Client: The target is a PD-(D/E)XK nuclease family transposase from the Terrabacteria group.

Target sequence: MLDKFLFDEAMDDPENVKTMLDIILSKKTNLKHPPQTEKEQRTSTDNRQIRLDVYAMDEDDVIYEVEAQKENTHNLPKRSLLYQGIIDSKLLPPGVIDFNLLNEVLIVLITPFDLFGYDLYRYTFQMRCEEVPELKLDDGATRIFLNTRGKHPE

Starting minibinder: MTRHERLVKAARRFARNSVRLMAKYYPEKFPDNFDDDDVEEIVDEIQAEVGESNDLDKFFLLTIFFLWEFEQ

Computed backbone of the complex, before any changes:
Amino acid sequence: MLDKFLFDEAMDDPENVKTMLDIILSKKTNLKHPPQTEKEQRTSTDNRQIRLDVYAMDEDDVIYEVEAQKENTHNLPKRSLLYQGIIDSKLLPPGVIDFNLLNEVLIVLITPFDLFGYDLYRYTFQMRCEEVPELKLDDGATRIFLNTRGKHPE
Amino acid sequence: MTRHERLVKAARRFARNSVRLMAKYYPEKFPDNFDDDDVEEIVDEIQAEVGESNDLDKFFLLTIFFLWEFEQ
Repeated sequence: MLDKFLFDEAMDDPENVKTMLDIILSKKTNLKHPPQTEKEQRTSTDNRQIRLDVYAMDEDDVIYEVEAQKENTHNLPKRSLLYQGIIDSKLLPPGVIDFNLLNEVLIVLITPFDLFGYDLYRYTFQMRCEEVPELKLDDGATRIFLNTRGKHPE
Repeated sequence: MTRHERLVKAARRFARNSVRLMAKYYPEKFPDNFDDDDVEEIVDEIQAEVGESNDLDKFFLLTIFFLWEFEQ
């Protein structure tokens, strides 16, 4: 497993989690509950159990999931998709009629390498219509990849 | 205080907390009398490396980078 002990210790402090989210989002966040750590998420009996580094919810019920990944396993886009699916599966129980109750979810991956090769600090992905590129689907899903070796903000 | 100034203070606070964690878990890498002034000095060095841009993403990500490299 990747060696990121100090990062994990830093994220065990709710104030550090809030500070991280404030910076990533460029705004003040107000967490609804103390952030959940990797160990609290291990209660599932699912064979595909994925441990999340940081899981938090703000006062508007927006969910934040943050992962630090030191090694390029060459599957990180797909892992971000799996994390979204795991989170969504816990948000709406079977039989729920109003799908607008599904929370907005931001998945953040932090890496010491440039996954996409444009030297940016940040890459933000949201679903857009191919035929009308300015049209966002607005399904509440955002994935952000942060590059600690980035050279440009845009 | 502006939004930018608040976020710079937040980034500095995170950097201070990170340096304190390094000293807590790797005390052999720090002098015996390591204090809050020494913490501020290291944080100033991190922020100086960010440069004139004072880019908050860069400041935060550079702190993460040092946390990871410190353990190597």

Consultant: Every structure and binding change here is a prediction, not a measurement.

Client: What does E71->I do in the binder?

Consultant: It gives a predicted loss. E71, in helix 3, hydrogen-bonds to the backbone of target F5 and L6. Isoleucine touches target L2 and L6 but cannot make those bonds, which probably outweigh glutamate's repulsion from target D3.

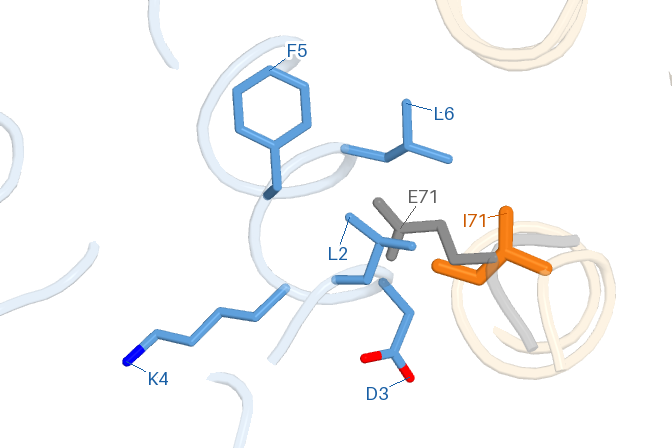
E71->I beside target L2 through L6, with the old side chain gray, the new one orange and target residues blue. Here and below, any dashes link polar atoms that lie close in one sampled model; the discussion ignores those that don't recur across predictions.

Client: How about K58->V/L61->I?

Consultant: This candidate underperforms in silico. In helix 3, V58 keeps target Y121 and adds H152, while I61 loses target L146. Both new side chains branch near the backbone and may suit a helix less well, but their effects cannot be separated.

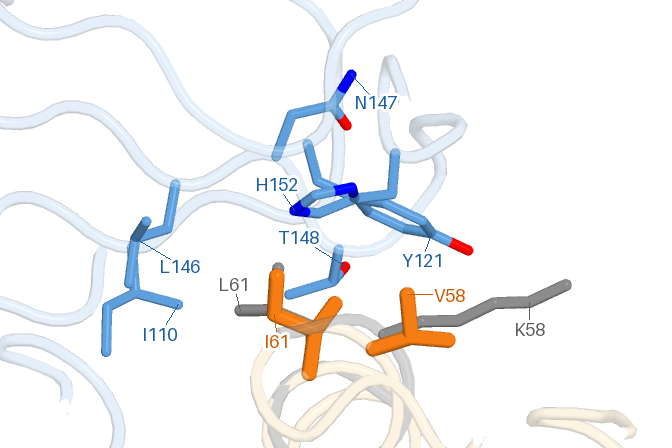
K58->V/L61->I with target Y121, L146, T148 and H152.

Client: And E71->V?

Consultant: It is predicted to impair binding. Valine only grazes target D3 and L6, and the hydrogen bonds to the target backbone disappear again.

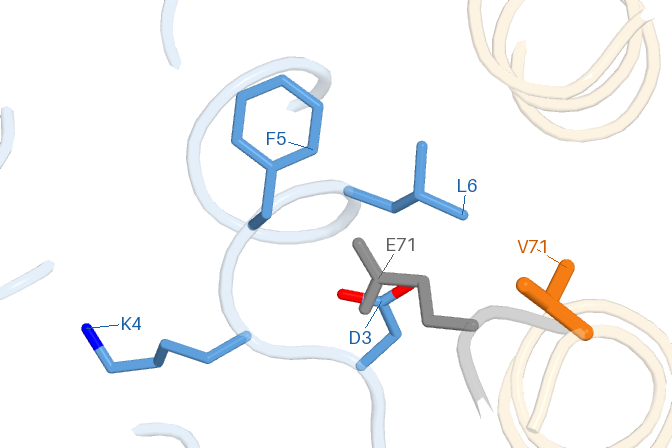
E71->V near target D3, K4, F5 and L6.

Client: What happens with A11->L/F14->S in helix 1?

Consultant: The predicted loss is large. Originally, F14 rests against target M11, N16 and T19, and A11 just reaches target I23. The candidate cannot be placed reliably, so its contacts are unknown. Losing the ring, crowding by leucine, or both could be responsible.

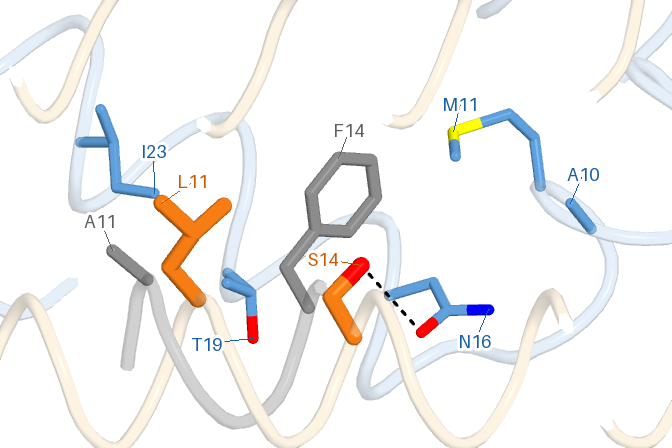
A11->L/F14->S with target M11, N16, T19 and I23.

Client: How does L67->M fare?

Consultant: It outperforms the start in silico and becomes the running best. Position 67, in helix 3, still contacts target L6, while binder M22, I64 and F65 pick up target L6, I110 and R149, respectively. Flexible methionine may let the surrounding surfaces settle together.

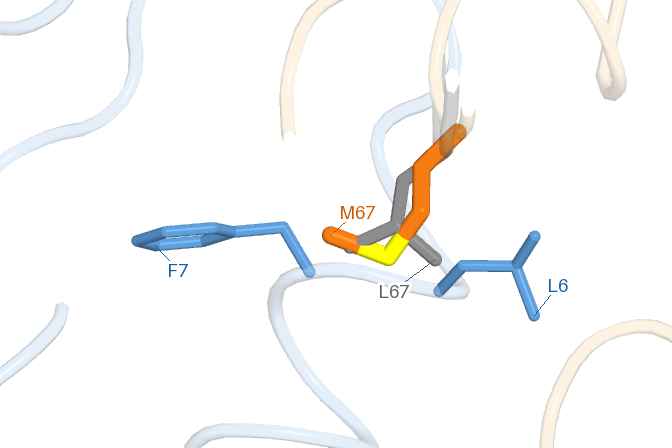
L67->M beside target L6 and F7.

Client: With M67 in place, what about F70->D?

Consultant: It is predicted to be strongly deleterious. F70 only brushes target L6, and aspartate makes no stable contact. Elsewhere, binder I64 and W68 each lose a partner, and E71 loses its bond to target F5. The ring may support the binder's own structure in a way a charged group cannot.

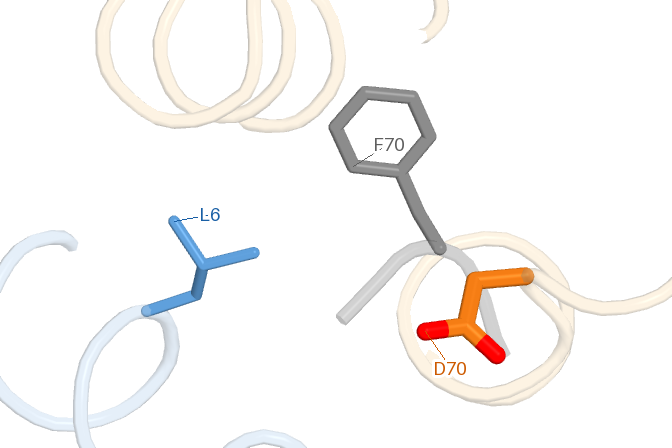
F70->D near target L6.

Client: What does I64->L do?

Consultant: It is predicted to be harmful. Leucine retains target F7 and I110 but loses T148, suggesting that shape matters at this helix 3 position as well as hydrophobicity.

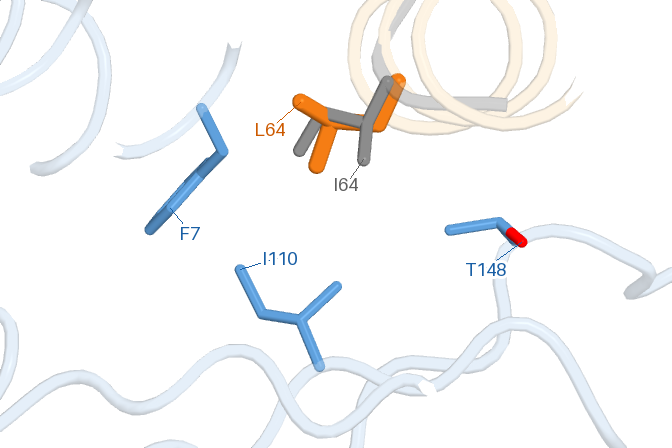
I64->L among target F7, I110 and T148.

Client: And Y25->W/K58->F?

Consultant: That pair underperforms badly in silico. In helix 1, W25 still lies against target F5, L6 and E9 but lacks tyrosine's hydrogen bond to E9. F58 keeps target Y121 and adds H152. The missing bond or the added bulk might be costly, though neither substitution is isolated.

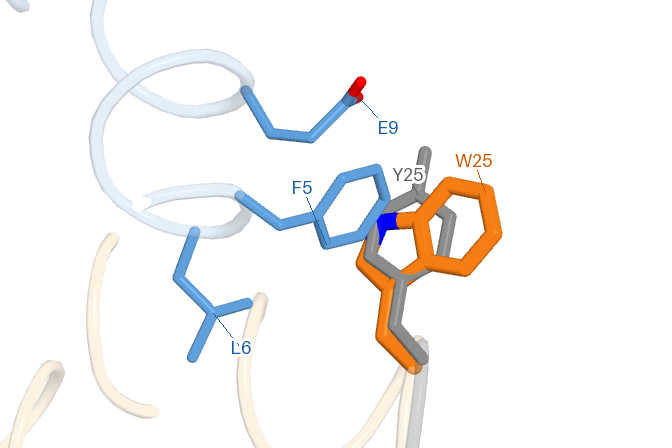
Y25->W with target F5, L6 and E9.

Client: What comes of W68->E?

Consultant: A predicted loss. From helix 3, tryptophan spans target A68, K70, I110, T111, P112 and T148. Glutamate offers a hydrogen bond to target T148, apparently too little to replace that broad packing.

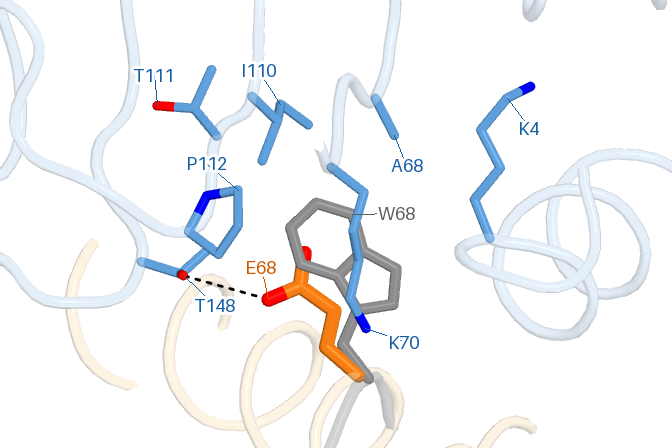
W68->E with target A68, K70, I110, P112 and T148.

Client: How about L61->K/Q72->H?

Consultant: Together they are predicted to impair binding. K61 hydrogen-bonds to target H152 and the G150 backbone but gives up L146. At the binder's end, H72 loses glutamine's faint touch on target K70. The new polar bonds may not repay the lost hydrophobic packing, though either substitution could contribute.

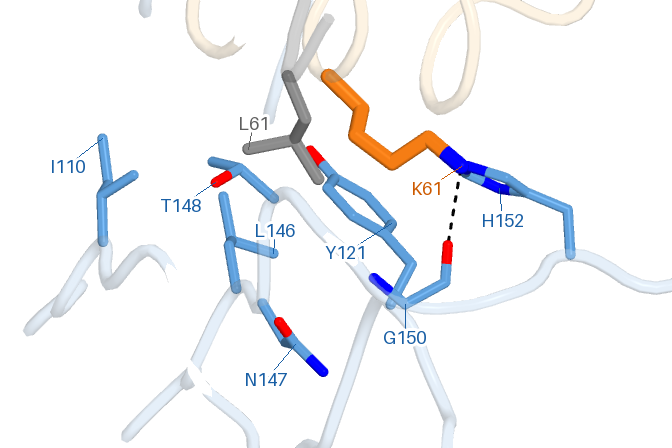
L61->K with target Y121, L146, G150 and H152.

Client: What about F65->K?

Consultant: It is predicted to be neutral, so the running best stands. This helix 3 position trades packing against target R149 for a glancing contact with T148, suggesting that the ring is dispensable.

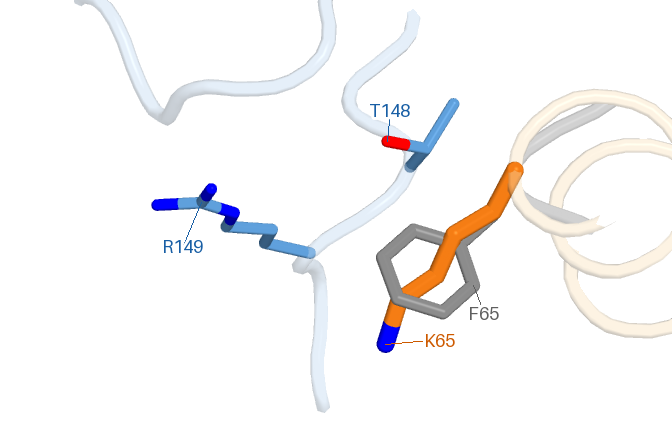
F65->K beside target T148 and R149.

Client: And E69->Q?

Consultant: This one is predicted to be deleterious. E69, in helix 3, forms a salt bridge with target R149. Glutamine is similar in size but finds no lasting partner, so the charge probably matters.

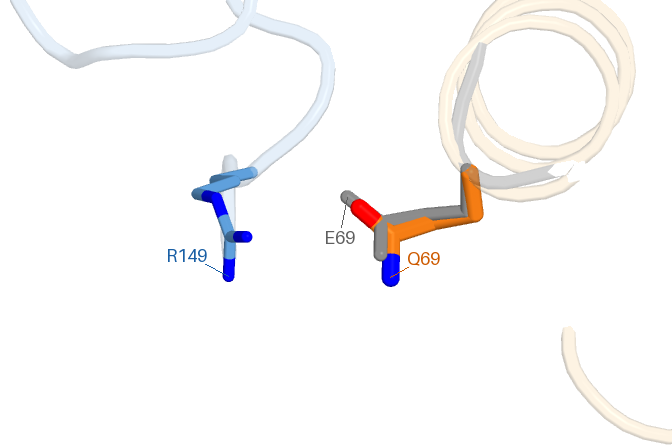
E69->Q near target R149.

Client: How does L21->Y/F65->L compare?

Consultant: It underperforms the running best in silico. Y21, in helix 1, meets target E9 and A10 just as leucine does, while L65 keeps target R149 and adds T148. These contacts do not explain the result.

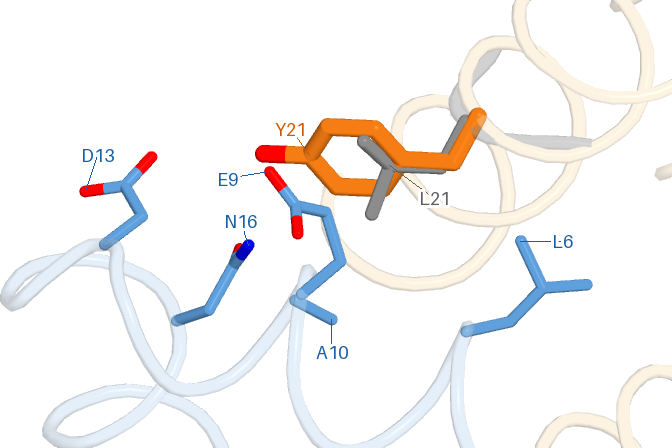
L21->Y with target L6, E9, A10, D13 and N16.

Client: What happens with D57->L/F65->R?

Consultant: The pair brings a predicted gain, and both join M67 in the running best. In helix 3, position 57 exchanges a salt bridge with target R122 for packing against I23, Y121, R122 and L146. R65 lies against target T148 and R149 despite the like charge. Leucine plausibly suits its largely nonpolar surroundings, but the credit belongs to the pair.

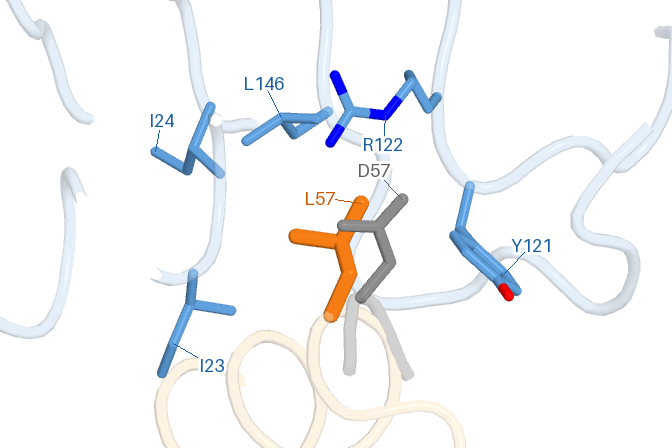
D57->L among target I23, Y121, R122 and L146.

Client: And L56->P?

Consultant: It is predicted to improve binding and is carried forward. Both residues only skim target I23. Elsewhere, binder L7 gains target I23 and binder N17 regains its hydrogen bond to target N16, while binder A10 and W68 lose target T19 and T148, respectively. Proline may steady the start of helix 3, though the contacts leave the cause unclear.

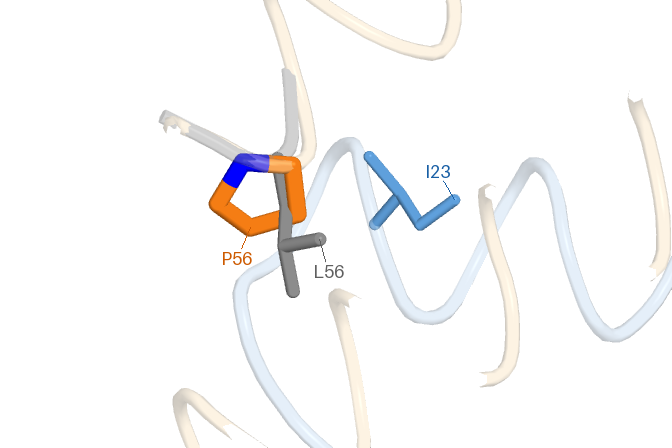
L56->P near target I23.

Client: What does E71->F do?

Consultant: It is predicted to be harmful. The ring touches target L6 but forfeits packing against K4 and the bonds to the F5 and L6 backbone. As with isoleucine and valine here, binder W68 also loses target K70, so glutamate may hold this end of the helix in position.

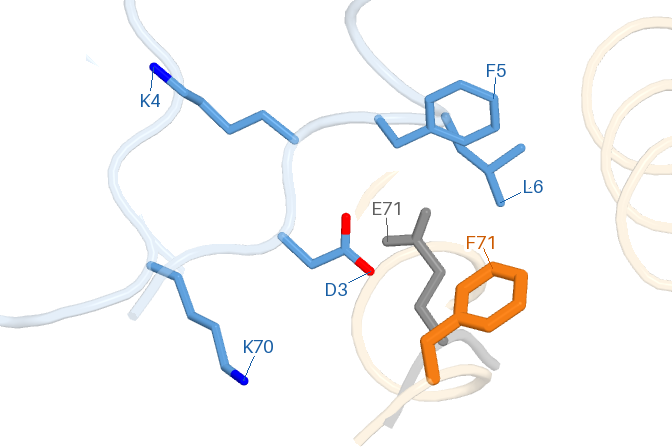
E71->F with target D3, K4, F5, L6 and K70.

Client: Which design is best overall?

Consultant: The one carrying L56->P/D57->L/F65->R/L67->M. It far outperforms the start in silico, with a confidently modelled interface.

Final sequence: MTRHERLVKAARRFARNSVRLMAKYYPEKFPDNFDDDDVEEIVDEIQAEVGESNDPLKFFLLTIRFMWEFEQ

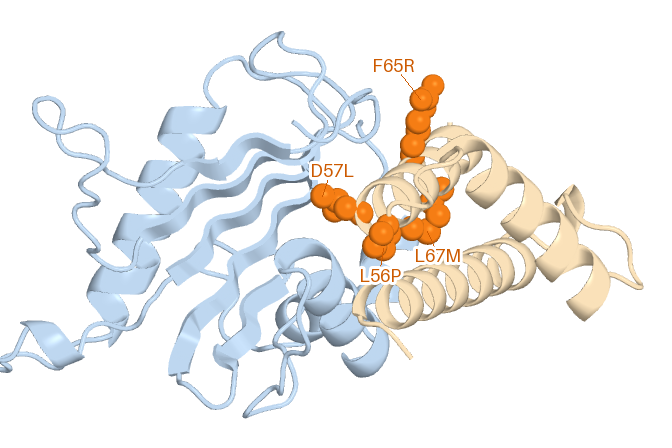
The final complex, with the target pale blue, the binder pale orange and side chains that differ from the start as orange spheres.

Client: So what does this target want from a binder?

Consultant: The predictions favor a hydrophobic face on helix 3. That means L57 and L61 against target Y121 and L146, F60 against target M20 and I23, branched I64 against target F7 and I110, flexible M67 at target L6, and the broad W68 ring across target I110 to P112. They also favor two acidic anchors, E69 for target R149 and E71 for the target backbone at F5 and L6.

On helix 1, they favor keeping aromatic F14 and hydrogen-bonding Y25, though that evidence comes from paired substitutions, as it does for L57 and L61. Binder P56 and F70 are preferred despite little direct contact, and position 65 tolerates a positive charge. The predictions argue against hydrophobic replacements for E71, neutralizing E69, or putting acidic side chains in place of W68 or F70.